Target, a phosphoesterase from Eubacteriales (possibly one domain of it): MKILVVSDTHGQGIRIYKILRLIGKDTDALIHLGDVVDDLAMVREAFPNLPIYDVCGNCDWGSHEPKERLLSFEGAKIFMTHGHRYKVDHSLDRLAYAAEEFGARFCLYGHTHIPFYGSVGAVTIMNPGSLSVPRGGSNASYGILNITDGVIDAKIVDYERIFREDL

Starting binder: GLTPEQRRMRRYARRALREVPFYRRLLGFRSEEELLDFLEIFKRMISRKLREHGVEGDFDREFREAKRAAVRTFRRARRARQ

Computed backbone of the complex, before any changes:
Amino acid sequence: MKILVVSDTHGQGIRIYKILRLIGKDTDALIHLGDVVDDLAMVREAFPNLPIYDVCGNCDWGSHEPKERLLSFEGAKIFMTHGHRYKVDHSLDRLAYAAEEFGARFCLYGHTHIPFYGSVGAVTIMNPGSLSVPRGGSNASYGILNITDGVIDAKIVDYERIFREDL
Amino acid sequence: GLTPEQRRMRRYARRALREVPFYRRLLGFRSEEELLDFLEIFKRMISRKLREHGVEGDFDREFREAKRAAVRTFRRARRARQ
């Protein structure tokens, strides 16, 4: 099972569309970690049968989407949140603790606009970075999860190396 | 007549159609076919939003103009990279 993970898209719904046009035949679901979920409008129009799981970020005013989700795919549990409510700018400890309380060993977050992939205690945590406004010297990026028999293989992909948008 | 919200939505739609030909992000499409497919999706998205706000009307002329401008910009940029 392959899942596309995007975050902090901030008006770049076209970039989600371009990724899915490239890999969408092999993509089973889309995860959007917030800021802003309105960017999914183009994706819903272009890919009406693609399952989409999203959470609200700090810029998603008035949205009815949840602040966090616990997902289960092929025996793997994934805790996902934008991260702003867990102070991820300062530390991942609160986020890791929350994931453990929900019984998840894999966690997705956004908010910082900086890609991250690593372990915090018993929890593996990934931030796909920002698809729009990267920080910390990174490029725009997104995540790919491959899930087989409860095992998650994750990677972060550099959007700007694949999609040249300059003149 | 239209409500203030409906007038605002119509203005946003017209502005979006005038501006889309100049999005630098369009230059990253691999072919003119991919650009044209995107522009049809963009048209459908705009039309759906207008209908959801009760804004009646046909923006086919504005879309055709935007499409032609976007294709010209795309072709010009590709020639410049050769």

All structures and effects on binding described here are computational predictions, not measurements.

## Trial 1: R25E

In helix 2 of the starting binder, Arg25 hydrogen-bonds to target Gln12, lies against Ile14 and Glu165, and shares a backbone hydrogen bond with Lys18. The replacement R25E is computed to be favorable and becomes the baseline.

Glu25 keeps the Ile14 and Lys18 contacts, forms salt bridges with target Arg15 and Lys18, and hydrogen-bonds to Tyr159. Pairing with this basic patch probably outweighs the nearby like charge of target Glu165.

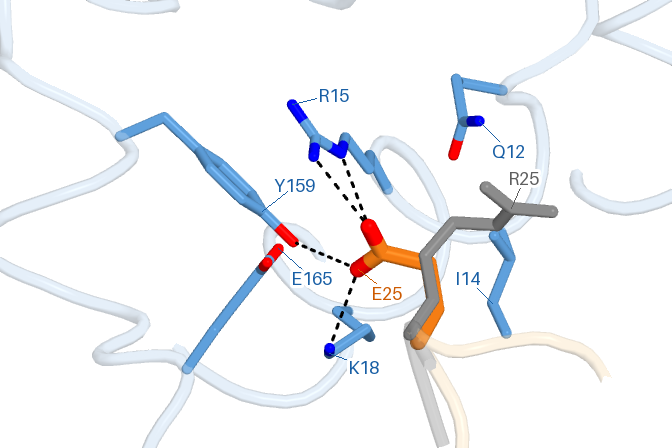
R25E, with the old side chain in gray, the new one in orange, and target Gln12, Ile14, Arg15, Lys18, Tyr159 and Glu165 in blue. Only one of the repeated predictions is pictured each time, with dashes for its possible hydrogen bonds; the text follows the consensus of the predictions, so the two can differ.

## Trial 2: E25D

E25D shortens the acidic side chain that pairs with target Arg15 and Lys18. The prediction is essentially unchanged, and Glu25 stays.

Asp25 retains the Arg15 salt bridge and the Ile14 contact but loses the Lys18 salt bridge and the Tyr159 hydrogen bond. A negative charge near Arg15 appears to be enough.

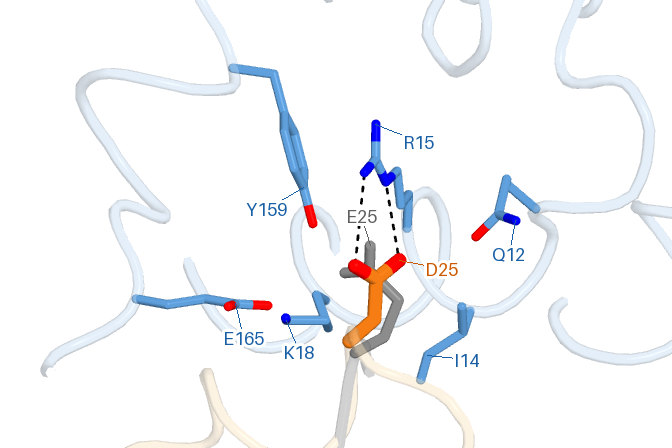
E25D beside target Gln12, Ile14, Arg15, Lys18, Tyr159 and Glu165.

## Trial 3: L26K

Binder Leu26, in helix 2, only grazes target Ile14. With L26K, the modelled interface deteriorates sharply, and the baseline stands.

Lys26 finds no lasting partner, and neighboring Glu25 loses its contacts with target Ile14 and Arg15, including the salt bridge. The leucine may help position Glu25, or the added positive charge may disturb its pairing.

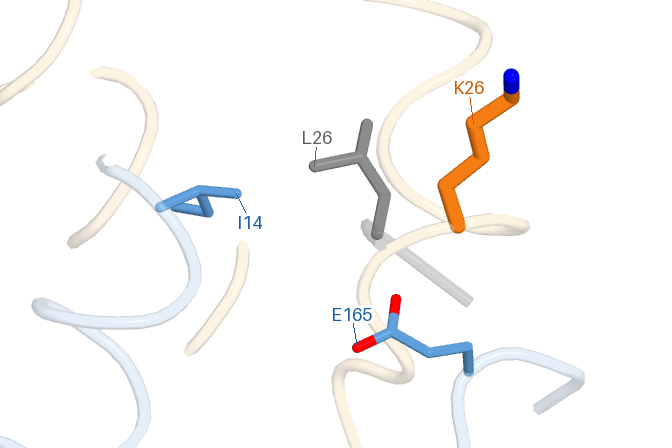
L26K with target Ile14 and Glu165.

## Trial 4: P21G, G28T and I41A

Binder Pro21, in a loop, has no stable target contact; Gly28, in helix 2, brushes target Lys18; and Ile41, in helix 3, rests against target Glu45 and Ala46. The combination of P21G, G28T and I41A comes out ahead in the prediction, and all three enter the baseline.

Thr28 hydrogen-bonds to target Lys18 and meets Phe163 and Glu165. Gly21 remains out of contact, while Ala41 touches the target only lightly. Binder Arg30 also gains contact with target Leu22. The threonine contacts are a plausible source of the gain, but no replacement is tested alone.

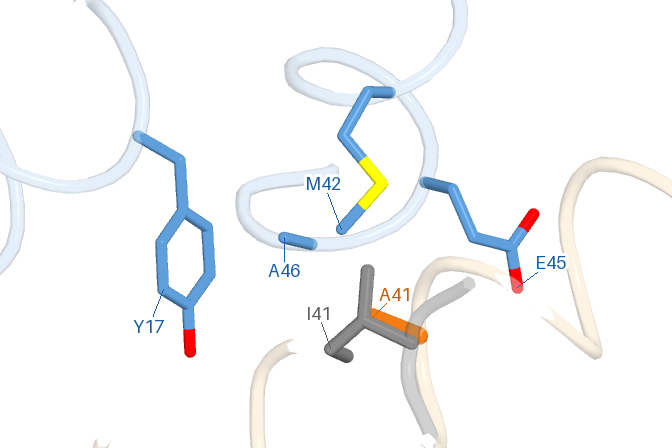
I41A with target Tyr17, Met42, Glu45 and Ala46.

## Trial 5: L27R

Binder Leu27, in helix 2, has had no persistent contact since leaving target Leu167 in trial 1. The predicted effect of L27R is positive, and it is carried forward.

Arg27 lies against target Glu165 and forms a salt bridge with it. A long basic side chain likely suits the acidic C-terminal stretch of the target.

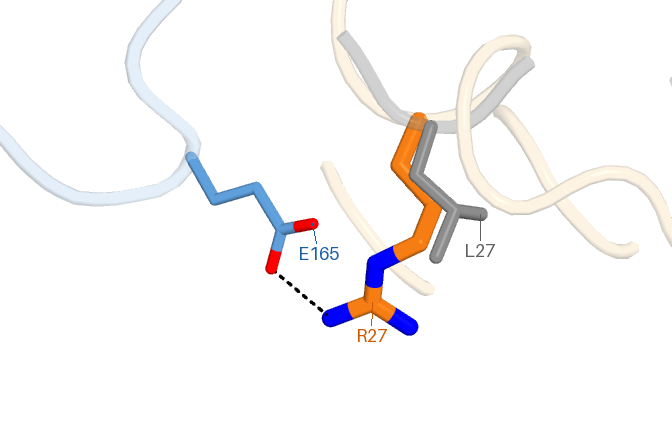
L27R with target Glu165.

## Trial 6: R81K

R81K alters a helix 4 residue of the binder that rests against target Glu165 and Leu167. The modelled interface neither improves nor deteriorates appreciably, so Arg81 remains.

Lys81 only skims target Arg164 and Asp166. The close contacts of the arginine thus seem dispensable, at least while the positive charge is preserved.

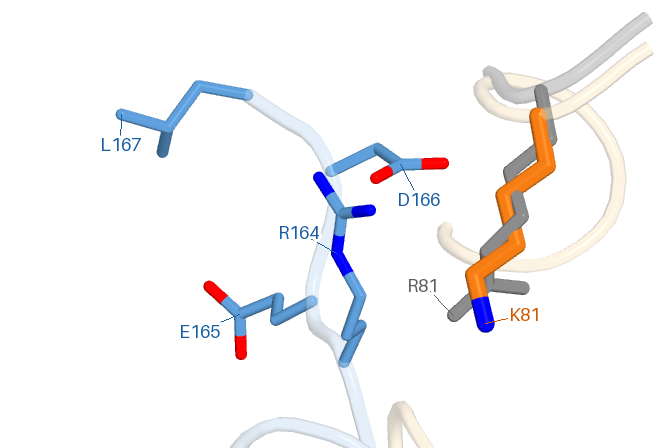
R81K with target Arg164, Glu165, Asp166 and Leu167.

## Trial 7: R44K

Binder Arg44, in helix 3, engages target Glu45 through a salt bridge, close contact and a hydrogen bond to its backbone. The R44K variant is much less likely to bind, by the model, and is set aside.

Lys44 hardly reaches Glu45, and salt bridges from binder Arg24 to target Glu165 and from binder Lys49 to target Asp38 also disappear. Charge alone seems insufficient: the longer arginine, with its branched guanidinium group, can hold side chain and backbone together.

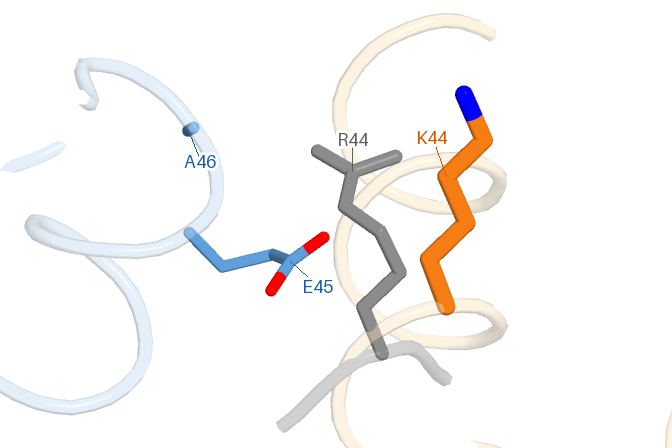
R44K with target Glu45 and Ala46.

## Trial 8: E33D

Binder Glu33, in helix 3, makes marginal contact with target Arg21. E33D is computed to be about neutral and is not adopted.

Asp33 is equally peripheral, which probably explains why side-chain length matters little here.

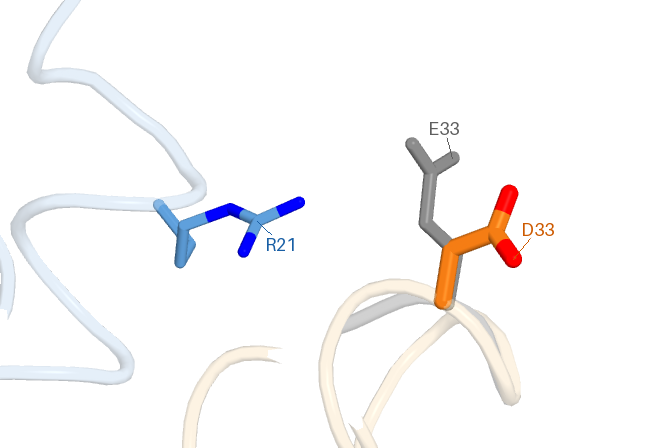
E33D with target Arg21.

## Trial 9: T28R

T28R replaces the binder threonine that hydrogen-bonds to target Lys18 and touches Phe163 and Glu165. The design falls far behind in the prediction, and Thr28 is retained.

Arg28 forms salt bridges with target Glu160 and Glu165 and a hydrogen bond to the Phe163 backbone, but approaches the positive charge of Arg15. The binder shifts on the target, and its Phe29 loses contact with target Tyr17. The bulky cation probably gains its partners at the expense of the surrounding interface.

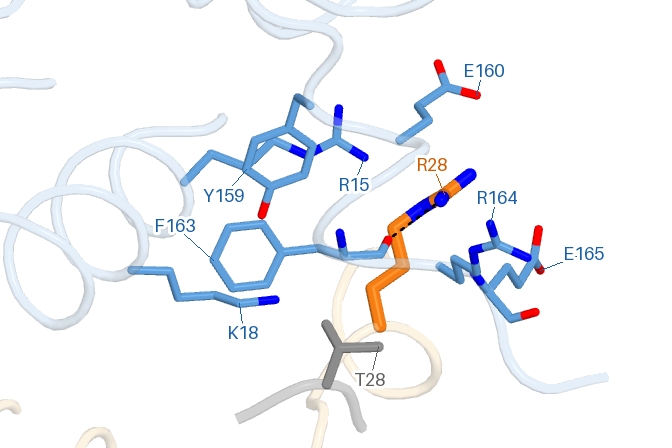
T28R with target Arg15, Lys18, Tyr159, Glu160, Phe163, Arg164 and Glu165.

## Trial 10: K49R

Binder Lys49, in helix 3, forms a salt bridge with target Asp38. K49R has a negative predicted effect and is not kept.

Arg49 preserves that bridge, so the local contacts do not explain the result. Elsewhere, binder Arg24 loses its salt bridge to target Glu165, though the connection is unclear.

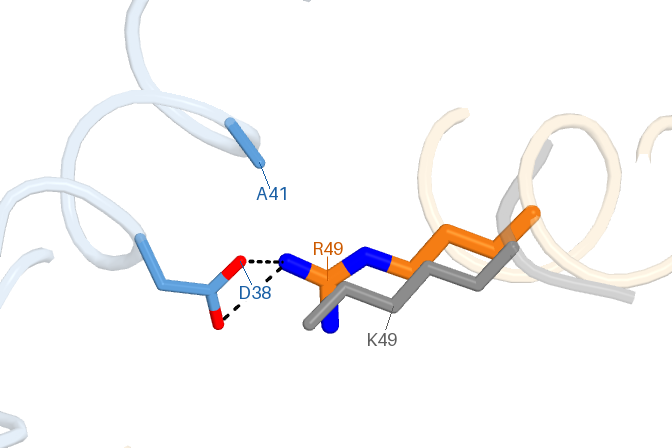
K49R with target Asp38 and Ala41.

## Trial 11: E25N

E25N puts a neutral amide in place of the binder carboxylate that pairs with target Arg15 and Lys18. It is computed to be strongly unfavorable, leaving Glu25 in the baseline.

Asn25 hydrogen-bonds to target Gln12 and Arg15 and still touches Ile14, but cannot form salt bridges. Because the similarly sized aspartate is tolerated, the missing negative charge is the likely cause.

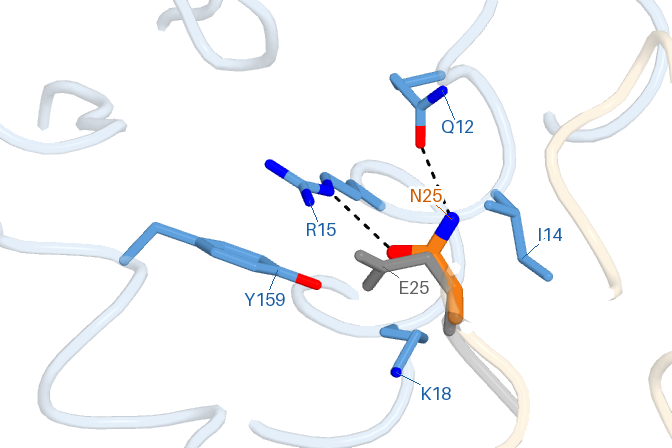
E25N with target Gln12, Ile14, Arg15, Lys18 and Tyr159.

## Trial 12: R27Y

R27Y exchanges the binder arginine paired with target Glu165 for an aromatic residue. The modelled interface deteriorates, and Arg27 stays.

Tyr27, like the earlier leucine, has no consistent target contact. This suggests that the position contributes through charge pairing rather than bulk.

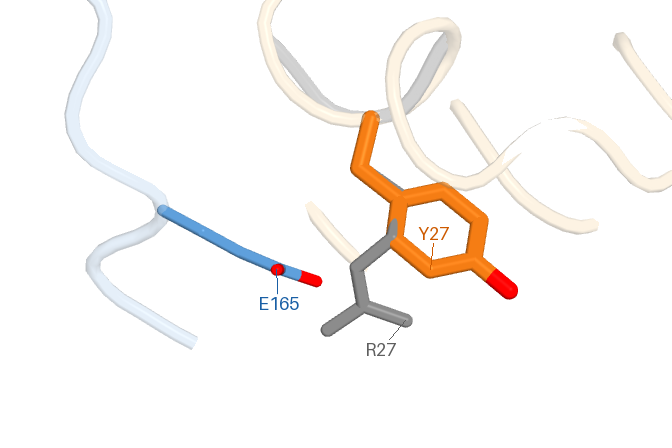
R27Y with target Glu165.

## Trial 13: G21P, E25R and R27L

G21P, E25R and R27L restore the starting residues at these binder positions. In the baseline, Gly21 is out of contact, Glu25 pairs with target Arg15 and Lys18, and Arg27 pairs with target Glu165. The predicted effect is strongly negative, and none is carried forward.

Arg25 bridges to target Glu165 but sits near the like charge of Arg15. Leu27 meets target Leu167, and Pro21 has no partner. The loss agrees with trials 1 and 5, although it cannot be divided among the replacements.

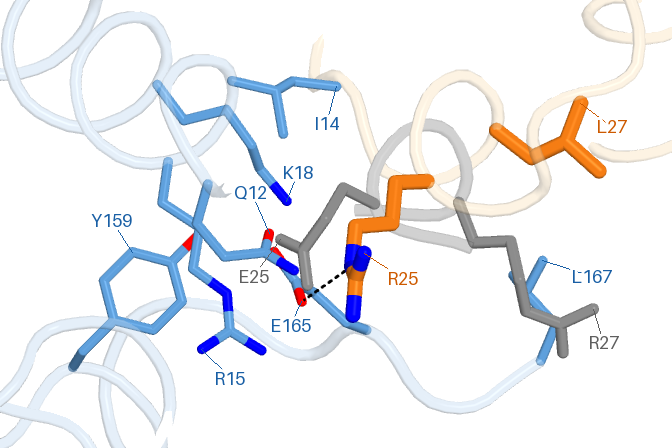
E25R and R27L with target Gln12, Ile14, Arg15, Lys18, Tyr159, Glu165 and Leu167.

## Trial 14: R81E

R81E reverses the charge of the binder residue lying against target Glu165 and Leu167. By the model, this variant is far less likely to bind, and the baseline is unchanged.

Glu81 only brushes target Asp166, and the salt bridge from binder Arg24 to target Glu165 is lost. Lysine is tolerated with similarly faint contacts, so repulsion from these acidic target residues is the more plausible cause.

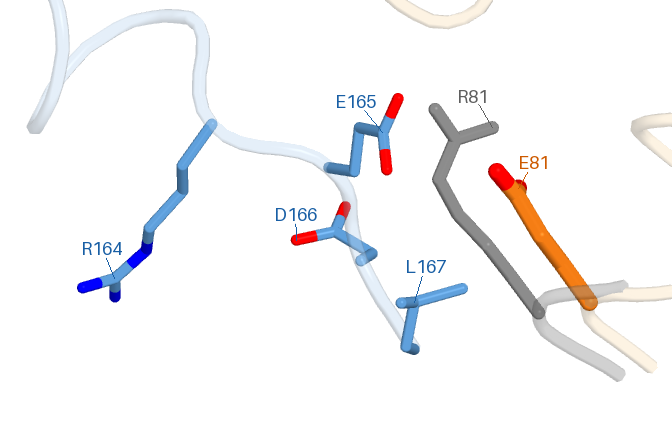
R81E with target Arg164, Glu165, Asp166 and Leu167.

## Trial 15: F29Q

Binder Phe29, in the loop between helices 2 and 3, nestles against target Ile14, Tyr17 and Lys18. With F29Q the design comes out far behind in the prediction, and Phe29 is kept.

The model cannot place this variant on the target reliably, so no new contacts can be assigned. A polar glutamine probably cannot substitute for the aromatic ring on this largely hydrophobic patch.

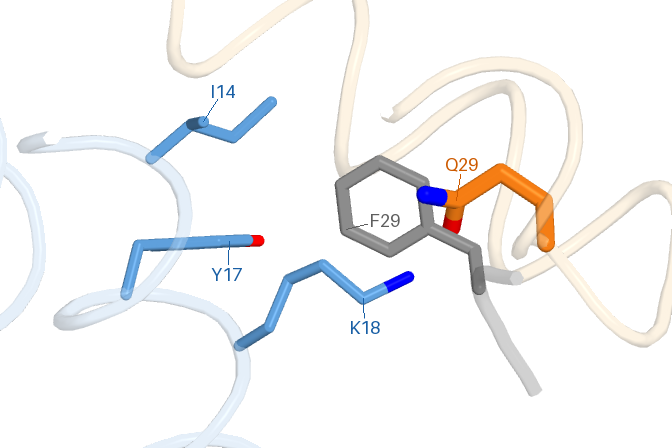
F29Q with target Ile14, Tyr17 and Lys18.

## Final design

The best design is the baseline reached in trial 5, carrying P21G, R25E, L27R, G28T and I41A. It is predicted to be far more favorable than the start, with a confidently modelled interface.

Final binder: GLTPEQRRMRRYARRALREVGFYRELRTFRSEEELLDFLEAFKRMISRKLREHGVEGDFDREFREAKRAAVRTFRRARRARQ

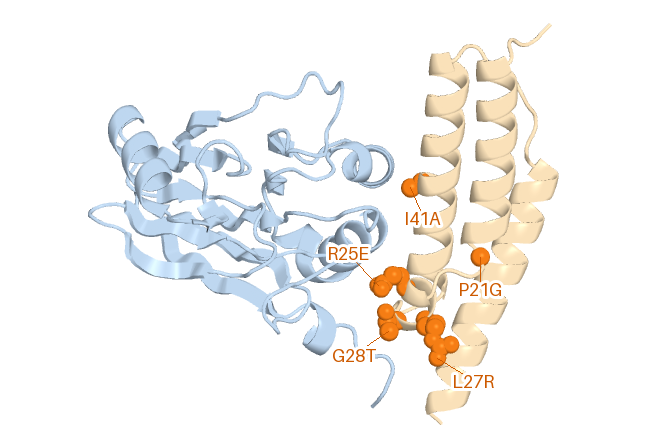
The final complex, with the target in pale blue, the binder in pale orange, and side chains that differ from the start as orange spheres.

## What the predictions favor

The predictions favor a hydrophobic center surrounded by complementary charges. Binder Phe29 and Phe38 cover target Ile14 and Tyr17, while Phe38, Phe42 and Met45 meet target Met42. Of these binder residues, only Phe29 is tested by replacement.

Around this center, binder position 25 favors glutamate or aspartate facing target Arg15, with leucine beside it at 26 and the compact threonine at 28. The target's acidic C-terminal stretch favors arginine at binder position 27 and either arginine or lysine at 81. Along helix 3, arginine at 44 suits target Glu45, and lysine at 49 suits target Asp38. Binder Arg24, Asp37 and Arg48 add untested salt bridges to target Glu165, Arg21 and Glu45, respectively.

The predictions disfavor a neutral amide or arginine at binder position 25, lysine at 26, leucine or tyrosine at 27, arginine at 28, glutamine at 29 and glutamate at 81. They also disfavor exchanging lysine and arginine at 44 or 49, even though the charge is preserved.